# Fitting an antibody to a glutaredoxin family protein

Charged side chains give up favorable contact with water when a binder covers them, while nonpolar ones benefit from being covered. This site, on a glutaredoxin family protein from Chloroflexota, mixes both kinds, so an antibody Fv has to accommodate them side by side.

Target sequence: MKPVEIYTKEGCPYTRGLKRKLEHDGLSYVTYDVLEDPTQMQEMLALNGQRREVPTIVWPGKGVKVGFHGT

Starting Fv: VH: QVQLVQSGAEVKETGESLNISCKVSGNNSTASWISWVRQMPGNGLEWMGRIVPGNSLTNYRPSFQGHVTISADKSTSTAYLQWRSLKASDTAMYYCARESKTFSKDIGVSYYFDIWGQGTMVTVSS VL: EIVMTQSPLTLPVTPGAPASISCRSSQSVVSGNGKPVLDWYLQKPGQSPQLLIYLTSKRASGVPDRFSGSGSGTDFTLKISRVEAEDVGVYYCMQSASDNDFGQGTRLEIK

Modelled complex:
């Protein structure tokens, strides 16, 4: 199973909530810090239609979602 | 231009350890996934596993789990495939490949191997 | 693990003629939105594999338009409208909906 990919930044509270939910659900995930790595920023922009918004979430086999609000 | 450059051919004996490498050169993303693919002599391609450099997440095909170790060094942009004790059946060509993704509203997210290394031939004699 | 079965295993073709390669999966290779996630790779003699088709039907950069992919569910097809000498090699389908599973390969030959 491919992991959930989370394009984010250090200290993002929405990412913290998303990680907790994924861990509770037993799903693997990886995070990318788009402010530390310009290449990760460019990948995020290509995936979400050039929006500088975090978190941008790649759900394997589903799609790209921008933002997370918990439940 | 991104390229995957693999270490050179290896001739080994059963029971020896081995570590082969795949260096990502050019303008590289630390988000790039690197997979290893085996091709035994006269046979097709087998996906062995992947690594996401930078956070050490690995995924293995179950038949390779415990038989090889996939690792990476983010500071050198290099992925590794390692055996602790080689078997004659490990004789094969080994490729690394970059796993990229794309998005389409109609299809969703898809992953594919867009860039391949040149291959590392490993020959294991008993 | 999804078993990918290609046919034929060897495909002799007269230059300029069309070619068709079938790939069948043991279970659906669709994403969560129901769309197929199937790639095609070509390994020319003595070379590394190269991507031809991703997302079932999209051509990779630099791939001539004589190559096309189609399919849905468990049945997929790669077509070459007019085979050229440079098309010789082994063609692999691969599913990437879960992990990655290759077909056994189809060796295309000029006769």
């Amino acid at each position: 199973m491919k992991p959930v990919e989370i394009y984010t930044k250090e200290g993002c509270p929405y990412t913290r909530g998303l990680k907790r939910k994924l861990e509770h659900d037993g799903l693997s995930y990886v995070t990318y810090d788009v402010l530390e790595d310009p290449t990760q920023m460019q990948e995020m922009l290509a995936l979400n239609g050039q929006r500088r918004e975090v978190p941008t979430i790649v759900w394997p086999g589903k799609g790209v979602k921008v933002g997370f609000h918990g439940t | 231009q991104v390229q995957l450059v693999q270490s050179g051919a290896e001739v080994k004996e059963t029971g020896e350890s081995l570590n082969i490498s795949c260096k990502v050169s050019g303008n590289n993303s630390t988000a790039s996934w690197i997979s290893w693919v085996r091709q035994m002599p006269g046979n097709g391609l087998e996906w062995m596993g992947r690594i996401v450099p930078g956070n050490s997440l690995t995924n293995y095909r179950p038949s390779f789990q415990g038989h090889v170790t996939i690792s990476a060094d983010k500071s050198t942009s290099t992925a590794y495939l390692q055996w602790r004790s080689l078997k004659a059946s490990d004789t094969a060509m080994y490729y690394c490949a970059r796993e990229s993704k794309t998005f389409s509203k109609d299809i969703g997210v898809s992953y594919y191997f867009d860039i391949w290394g040149q291959g590392t031939m490993v020959t294991v004699s008993s | 693990e999804i078993v990918m079965t290609q046919s034929p295993l060897t495909l002799p073709v007269t230059p300029g003629a069309p070619a068709s390669i079938s790939c069948r999966s043991s279970q659906s290779v669709v994403s969560g939105n129901g769309k197929p996630v199937l790639d095609w790779y070509l390994q020319k003699p003595g070379q590394s594999p190269q991507l031809l088709i991703y997302l079932t039907s999209k051509r990779a950069s630099g791939v001539p338009d004589r190559f096309s992919g189609s399919g849905s569910g468990t049945d997929f097809t790669l077509k070459i409208s007019r085979v050229e000498a440079e098309d010789v090699g082994v063609y692999y389908c691969m599913q990437s909906a879960s992990d990655n599973d290759f077909g056994q390969g189809t060796r295309l030959e000029i006769k």

Every structure and outcome here is computed, and none is measured. HC and LC mark the antibody's heavy and light chains, each numbered sequentially, and residues without a prefix belong to the target. Each mutant is built on and compared with the template, the best design so far.

## Mutant 1

HC L57 rests on P3 and V30, HC F103 meets V64, and HC G108 grazes K62. What is your best estimate of how HC L57Y, HC F103I and HC G108T together affect binding?

They strengthen it, by this prediction, and all three enter the template. HC Y57 extends its contact to S28, HC I103 meets L47 as well as V64, and HC T108 still only grazes K62. Broader packing may explain the gain, though no swap can be credited alone.

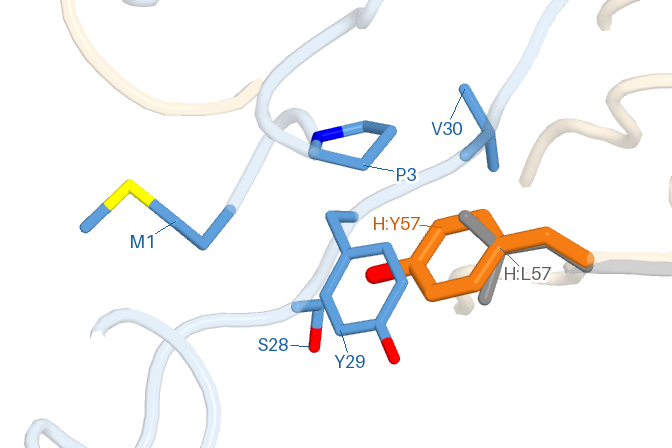
HC L57Y near M1, P3, S28, Y29 and V30, with the old side chain gray, the new one orange and target residues blue. Here and below, any dashes link polar atoms that lie close in one sampled model; only those that persist from model to model count as bonds in the text.

## Mutant 2

HC T30 brushes T39 and Q40, while HC R50 lies against K2 despite their shared positive charge. Up, down or flat: where does binding go with HC T30D and HC R50N?

Down, as modelled, so the template stays. No reliable pose emerges, leaving the cause unclear. Removing an apparent charge repulsion is not enough to make this pair work.

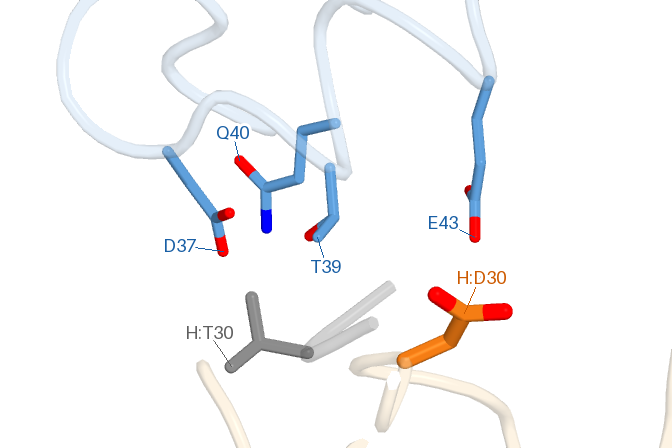
HC T30D, laid onto the earlier design's pose, near D37, T39, Q40 and E43.

## Mutant 3

LC S98 hydrogen-bonds to K2 through its backbone. Can I order LC S98Y without worrying about losing binding?

Yes, predicted binding holds steady, though the swap is not kept. The tyrosine finds no lasting target contact, which suggests that this backbone bond is dispensable.

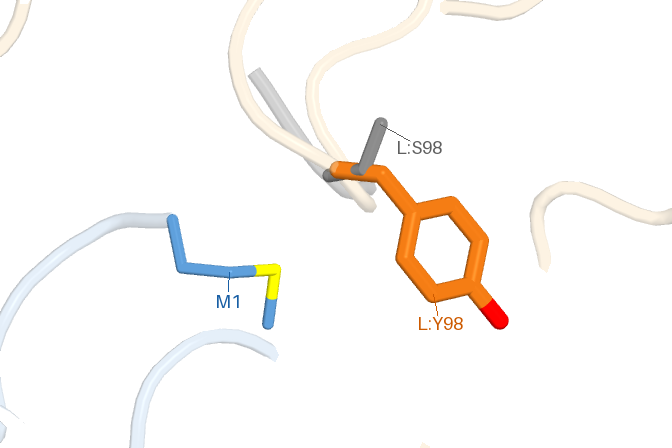
LC S98Y shown with target M1.

## Mutant 4

HC K101 forms salt bridges with E5 and E43, hydrogen-bonds to Y7 and lies against V58; LC S98 has its backbone bond to K2. Would you estimate that HC K101R with LC S98T strengthens, weakens or preserves binding?

Strengthens, by this calculation, and both swaps are kept. HC R101 holds E5, Y7 and V58 and adds L47, though it lacks the E43 bridge here. LC T98 retains the K2 bond. Nearby, HC I103 trades L47 and V64 for A46, and HC K105 reaches V64 while nearing the like-charged R51. Arginine's broad, flat end may suit this spot where acidic and nonpolar groups meet.

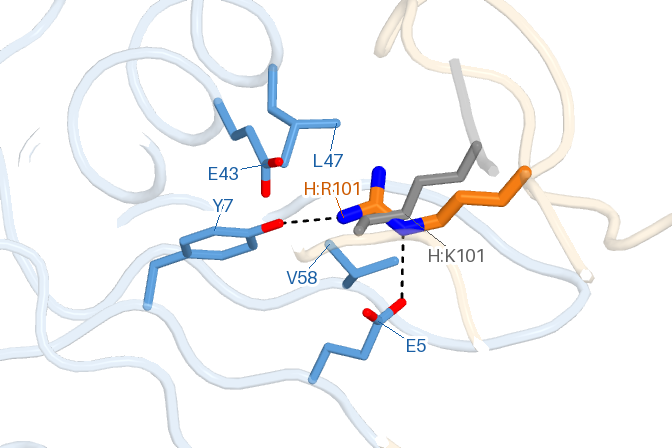
HC K101R among E5, Y7, E43, L47 and V58.

## Mutant 5

HC N55 sits on V30, and HC I107 only skims K62. Do HC N55V and HC I107G send binding up, down or leave it flat?

Up, in the prediction, and both join the template. HC V55 covers V30 and Y32, while HC G107 skims K62 and G63. HC R101 gains the E43 bridge and HC T30 meets T39, although some contacts go, including HC V52 on V30. Valine plausibly suits this nonpolar patch, and glycine may let CDR-H3 settle, but their contributions cannot be separated.

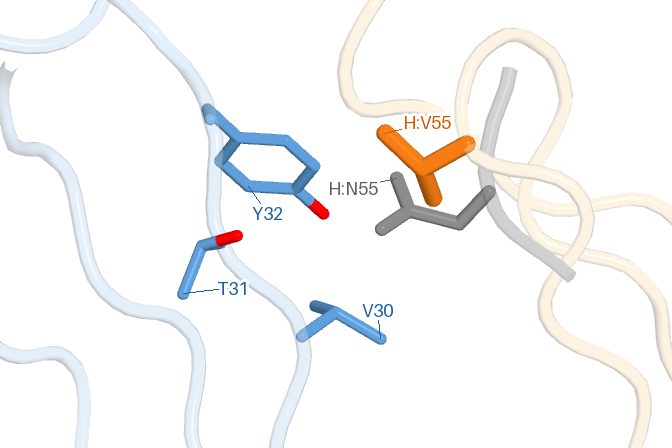
HC N55V beside V30, T31 and Y32.

## Mutant 6

HC Y57 covers P3, S28 and V30 and hydrogen-bonds to S28; LC N33 leans on K62. Is it safe to order HC Y57H with LC N33S?

Yes, binding is expected to stay level, and the template is unchanged. Histidine keeps P3, V30 and the S28 bond, so another polar ring seems able to do the job. LC S33 makes a backbone bond with G61, while the backbone bonds from LC S96 and LC D99 to K2 disappear.

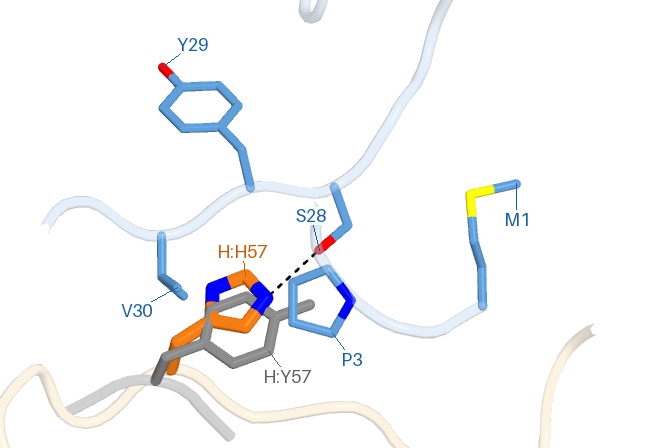
HC Y57H near M1, P3, S28, Y29 and V30.

## Mutant 7

HC G54 has no consistent contact with the target. Could you estimate whether HC G54A strengthens, weakens or preserves binding?

Strengthens, as computed, and this becomes the template. The added methyl group rests on Y32, a likely source of the gain. The swap comes out ahead even though the HC W33 bond to Y32, the HC K74 bridge to D37 and HC Y111 packing on E5 are lost.

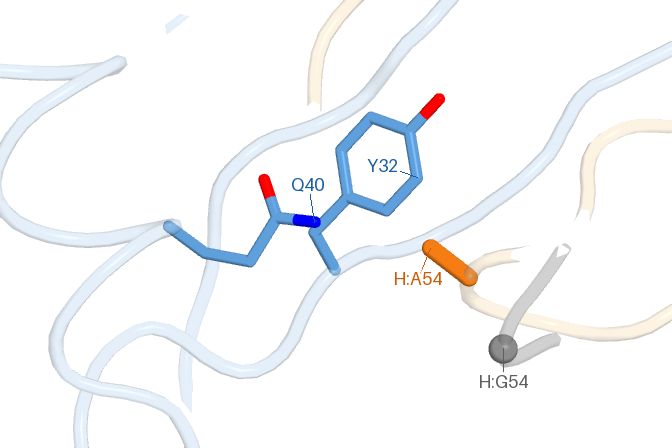
HC G54A beside Y32 and Q40.

## Mutant 8

LC S31 touches G61 and hydrogen-bonds to its backbone, whereas LC K58 has no stable target partner. Up, down or flat for LC S31Y with LC K58N?

Flat, by prediction, and neither is kept. LC Y31 lies on L27 and P60 and bonds to the K2 backbone; LC N58 stays unengaged. Gains elsewhere, such as HC V109 on W59, may be offset by losses, such as HC A54 on Y32.

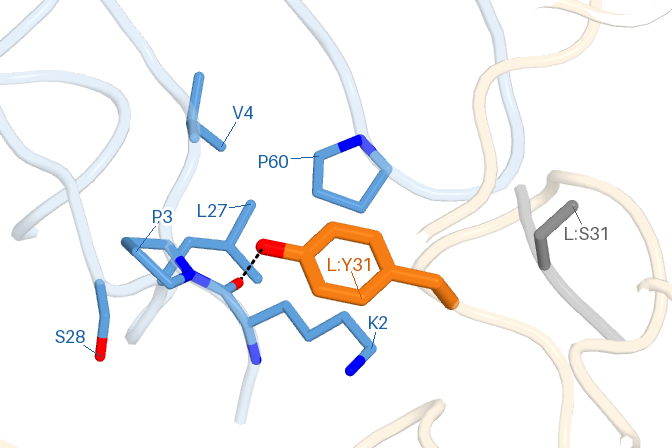
LC S31Y near K2, P3, V4, L27, S28 and P60, with the old binder laid onto the new pose.

## Mutant 9

HC I103 now only brushes L47 and V64, and LC S96 just reaches K2. Can I order HC I103E with LC S96E and expect binding to hold?

No, predicted binding drops sharply, and the template stands. HC E103 still brushes L47 and V64, LC E96 makes a backbone bond to K2, and HC S29 bonds to E43. These contacts do not explain so large a loss. Placing a charge beside nonpolar side chains is one possible cost, but either glutamate could be responsible.

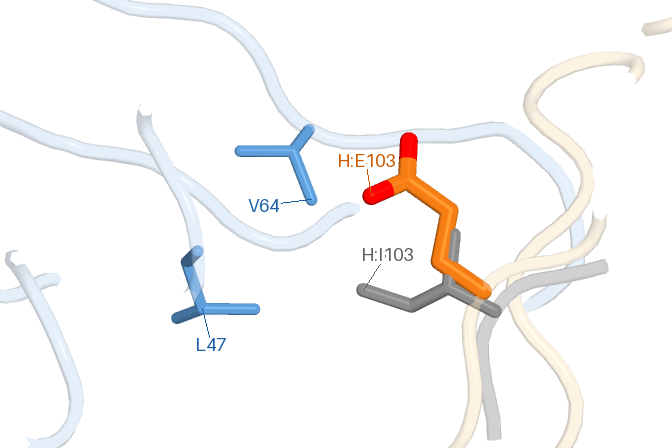
HC I103E beside L47 and V64.

## Mutant 10

HC T108 grazes G61 and K62, while LC D99 rests on M1 and hydrogen-bonds to its backbone. What is your estimate for HC T108W with LC D99I?

Binding weakens in the model, so both are dropped. The tryptophan merely grazes K62 despite its bulk. LC I99 gives up M1 and makes a backbone bond to K2. Losing a polar partner for the target's N-terminus may matter, though the tryptophan could also contribute.

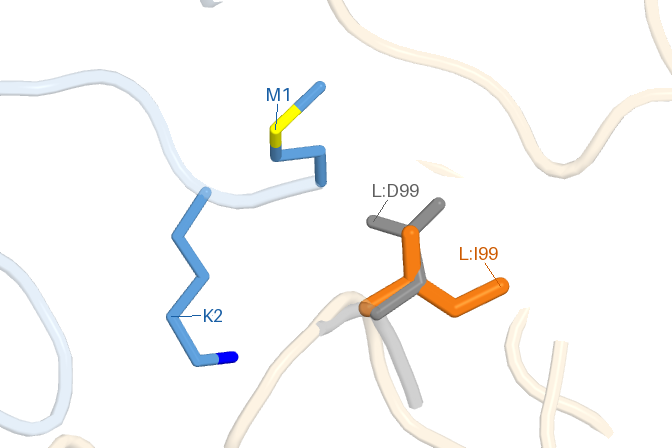
LC D99I beside M1 and K2.

## Mutant 11

LC S31 still touches G61 and bonds to its backbone. With LC S31Y alone, is binding up, down or flat?

Flat, as calculated, and the serine stays. The tyrosine lies on P60 and G61 without the hydrogen bond, and LC N33 stops packing against K62. New ring contact seems roughly to repay what is lost.

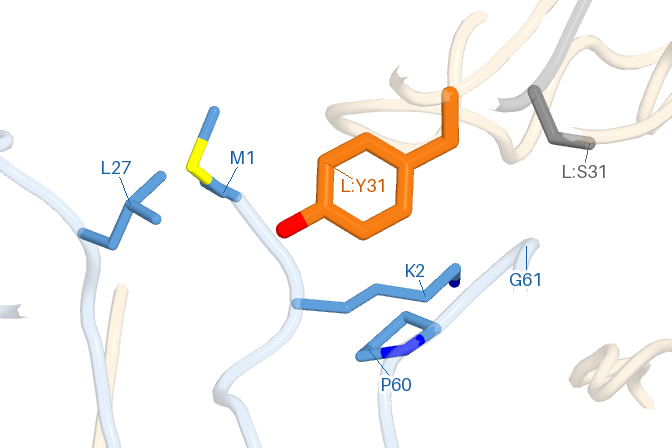
LC S31Y near M1, K2, L27, P60 and G61.

## Mutant 12

HC R101 bridges E5 and E43, hydrogen-bonds to Y7 and lies against L47 and V58. Can I order the reversal, HC R101K, without losing binding?

No, binding is predicted to drop, so arginine remains. Lysine reaches all the same partners, so these alone do not explain the difference, although LC S31 loses its G61 bond and LC N33 its K62 packing. Arginine's spread-out charge may fit better or cost less to bury. This single swap supports a role for arginine in mutant 4's gain.

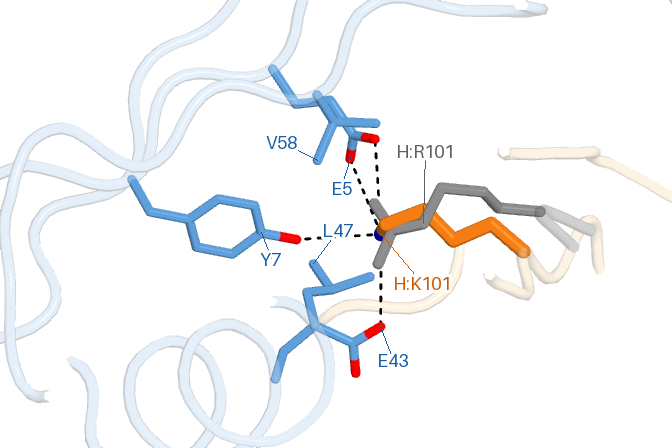
HC R101K among E5, Y7, E43, L47 and V58.

## Mutant 13

LC S31 and LC N33 touch G61 and K62 respectively, each bonding to its partner's backbone. Would LC S31K with LC N33L strengthen, weaken or preserve binding?

Preserve it, by this prediction, and the template carries on. LC K31 skims L27, while LC L33 settles on M1 and L27. CDR-L1 appears able to exchange polar contacts for nonpolar ones at little net cost.

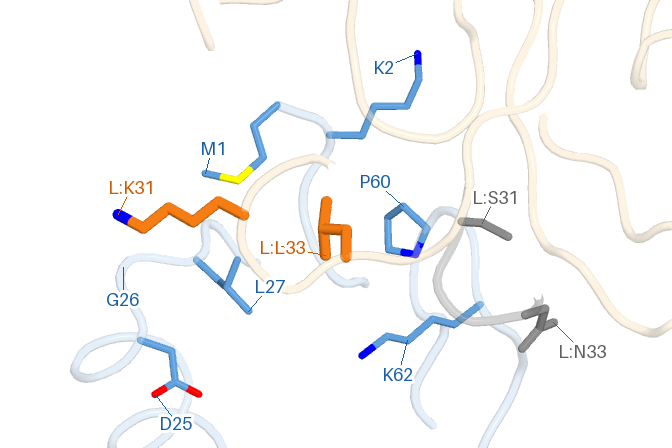
LC N33L and LC S31K near M1, K2, L27, P60 and K62, with the old binder laid onto the new pose.

## Mutant 14

HC R101 engages E5, Y7, E43, L47 and V58. HC V109 lies against V58, K62 and G63 and pairs its backbone with G61 and K62. Up, down or flat for HC R101G with HC V109T?

Far down, as predicted, and neither is kept. The model finds no dependable pose. Glycine removes the side chain that answers both glutamates, a likely cause, but threonine also brings a hydroxyl to a nonpolar contact.

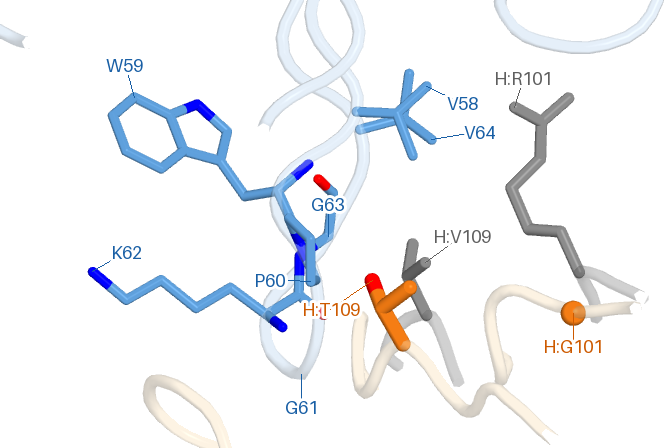
HC V109T and HC R101G, laid onto the earlier design's pose, beside the target stretch from V58 to V64.

## Mutant 15

HC W33 covers P3 and E5, and HC R101 holds the patch around E5, Y7 and E43. Could I safely order HC W33H with HC R101S?

No, modelled binding falls steeply, and the template is retained. The antibody adopts a different pose, with HC H33 on D25 and HC S101 on K21. Shrinking both side chains probably removes support for the original pose, though their shares are unknown.

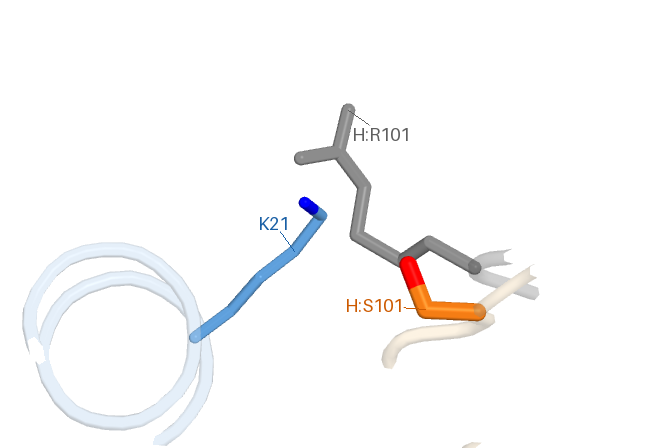
HC R101S near K21, with the old binder laid onto the new pose.

## Which design comes out best?

Mutant 7 does, with predicted binding far better than at the start and a confidently modelled interface. It carries HC G54A, HC N55V, HC L57Y, HC K101R, HC F103I, HC I107G, HC G108T and LC S98T.

Final Fv: VH: QVQLVQSGAEVKETGESLNISCKVSGNNSTASWISWVRQMPGNGLEWMGRIVPAVSYTNYRPSFQGHVTISADKSTSTAYLQWRSLKASDTAMYYCARESRTISKDGTVSYYFDIWGQGTMVTVSS VL: EIVMTQSPLTLPVTPGAPASISCRSSQSVVSGNGKPVLDWYLQKPGQSPQLLIYLTSKRASGVPDRFSGSGSGTDFTLKISRVEAEDVGVYYCMQSATDNDFGQGTRLEIK

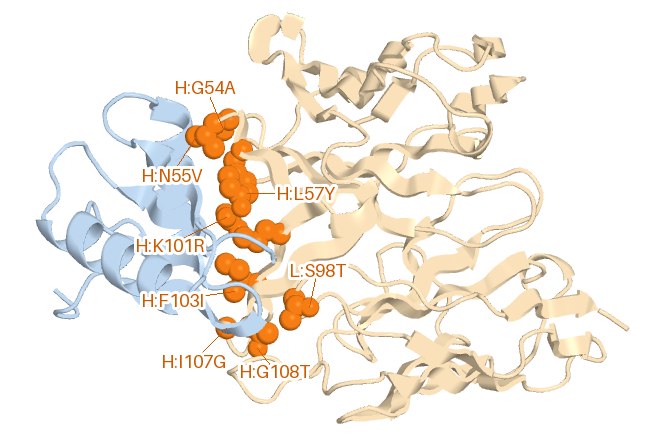
The whole final complex, with the target pale blue, the binder pale orange and side chains that differ from the start as orange spheres.

## What does this target want from a binder?

The predictions favor arginine at HC 101, pairing with E5 and E43 and bonding to Y7 while lying against L47 and V58. In CDR-H2 they favor alanine at HC 54 against Y32. Less directly, since these swaps come in groups, they support valine at HC 55 over V30 and Y32, and a polar ring at HC 57 by P3 and S28.

The modelled interface also rests on HC W33 over P3 and E5, HC V109 along V58 and G61 to G63, and LC D99 at M1. HC E99 bridges K2 and HC Y111 bonds to E5, though neither is varied. LC 31, LC 33 and LC 98 tolerate quite different side chains.

The predictions argue against replacing HC R101, even with lysine. They also disfavor the paired swaps that put glutamates at HC 103 and LC 96, aspartate at HC 30 with asparagine at HC 50, or tryptophan at HC 108 with isoleucine at LC 99.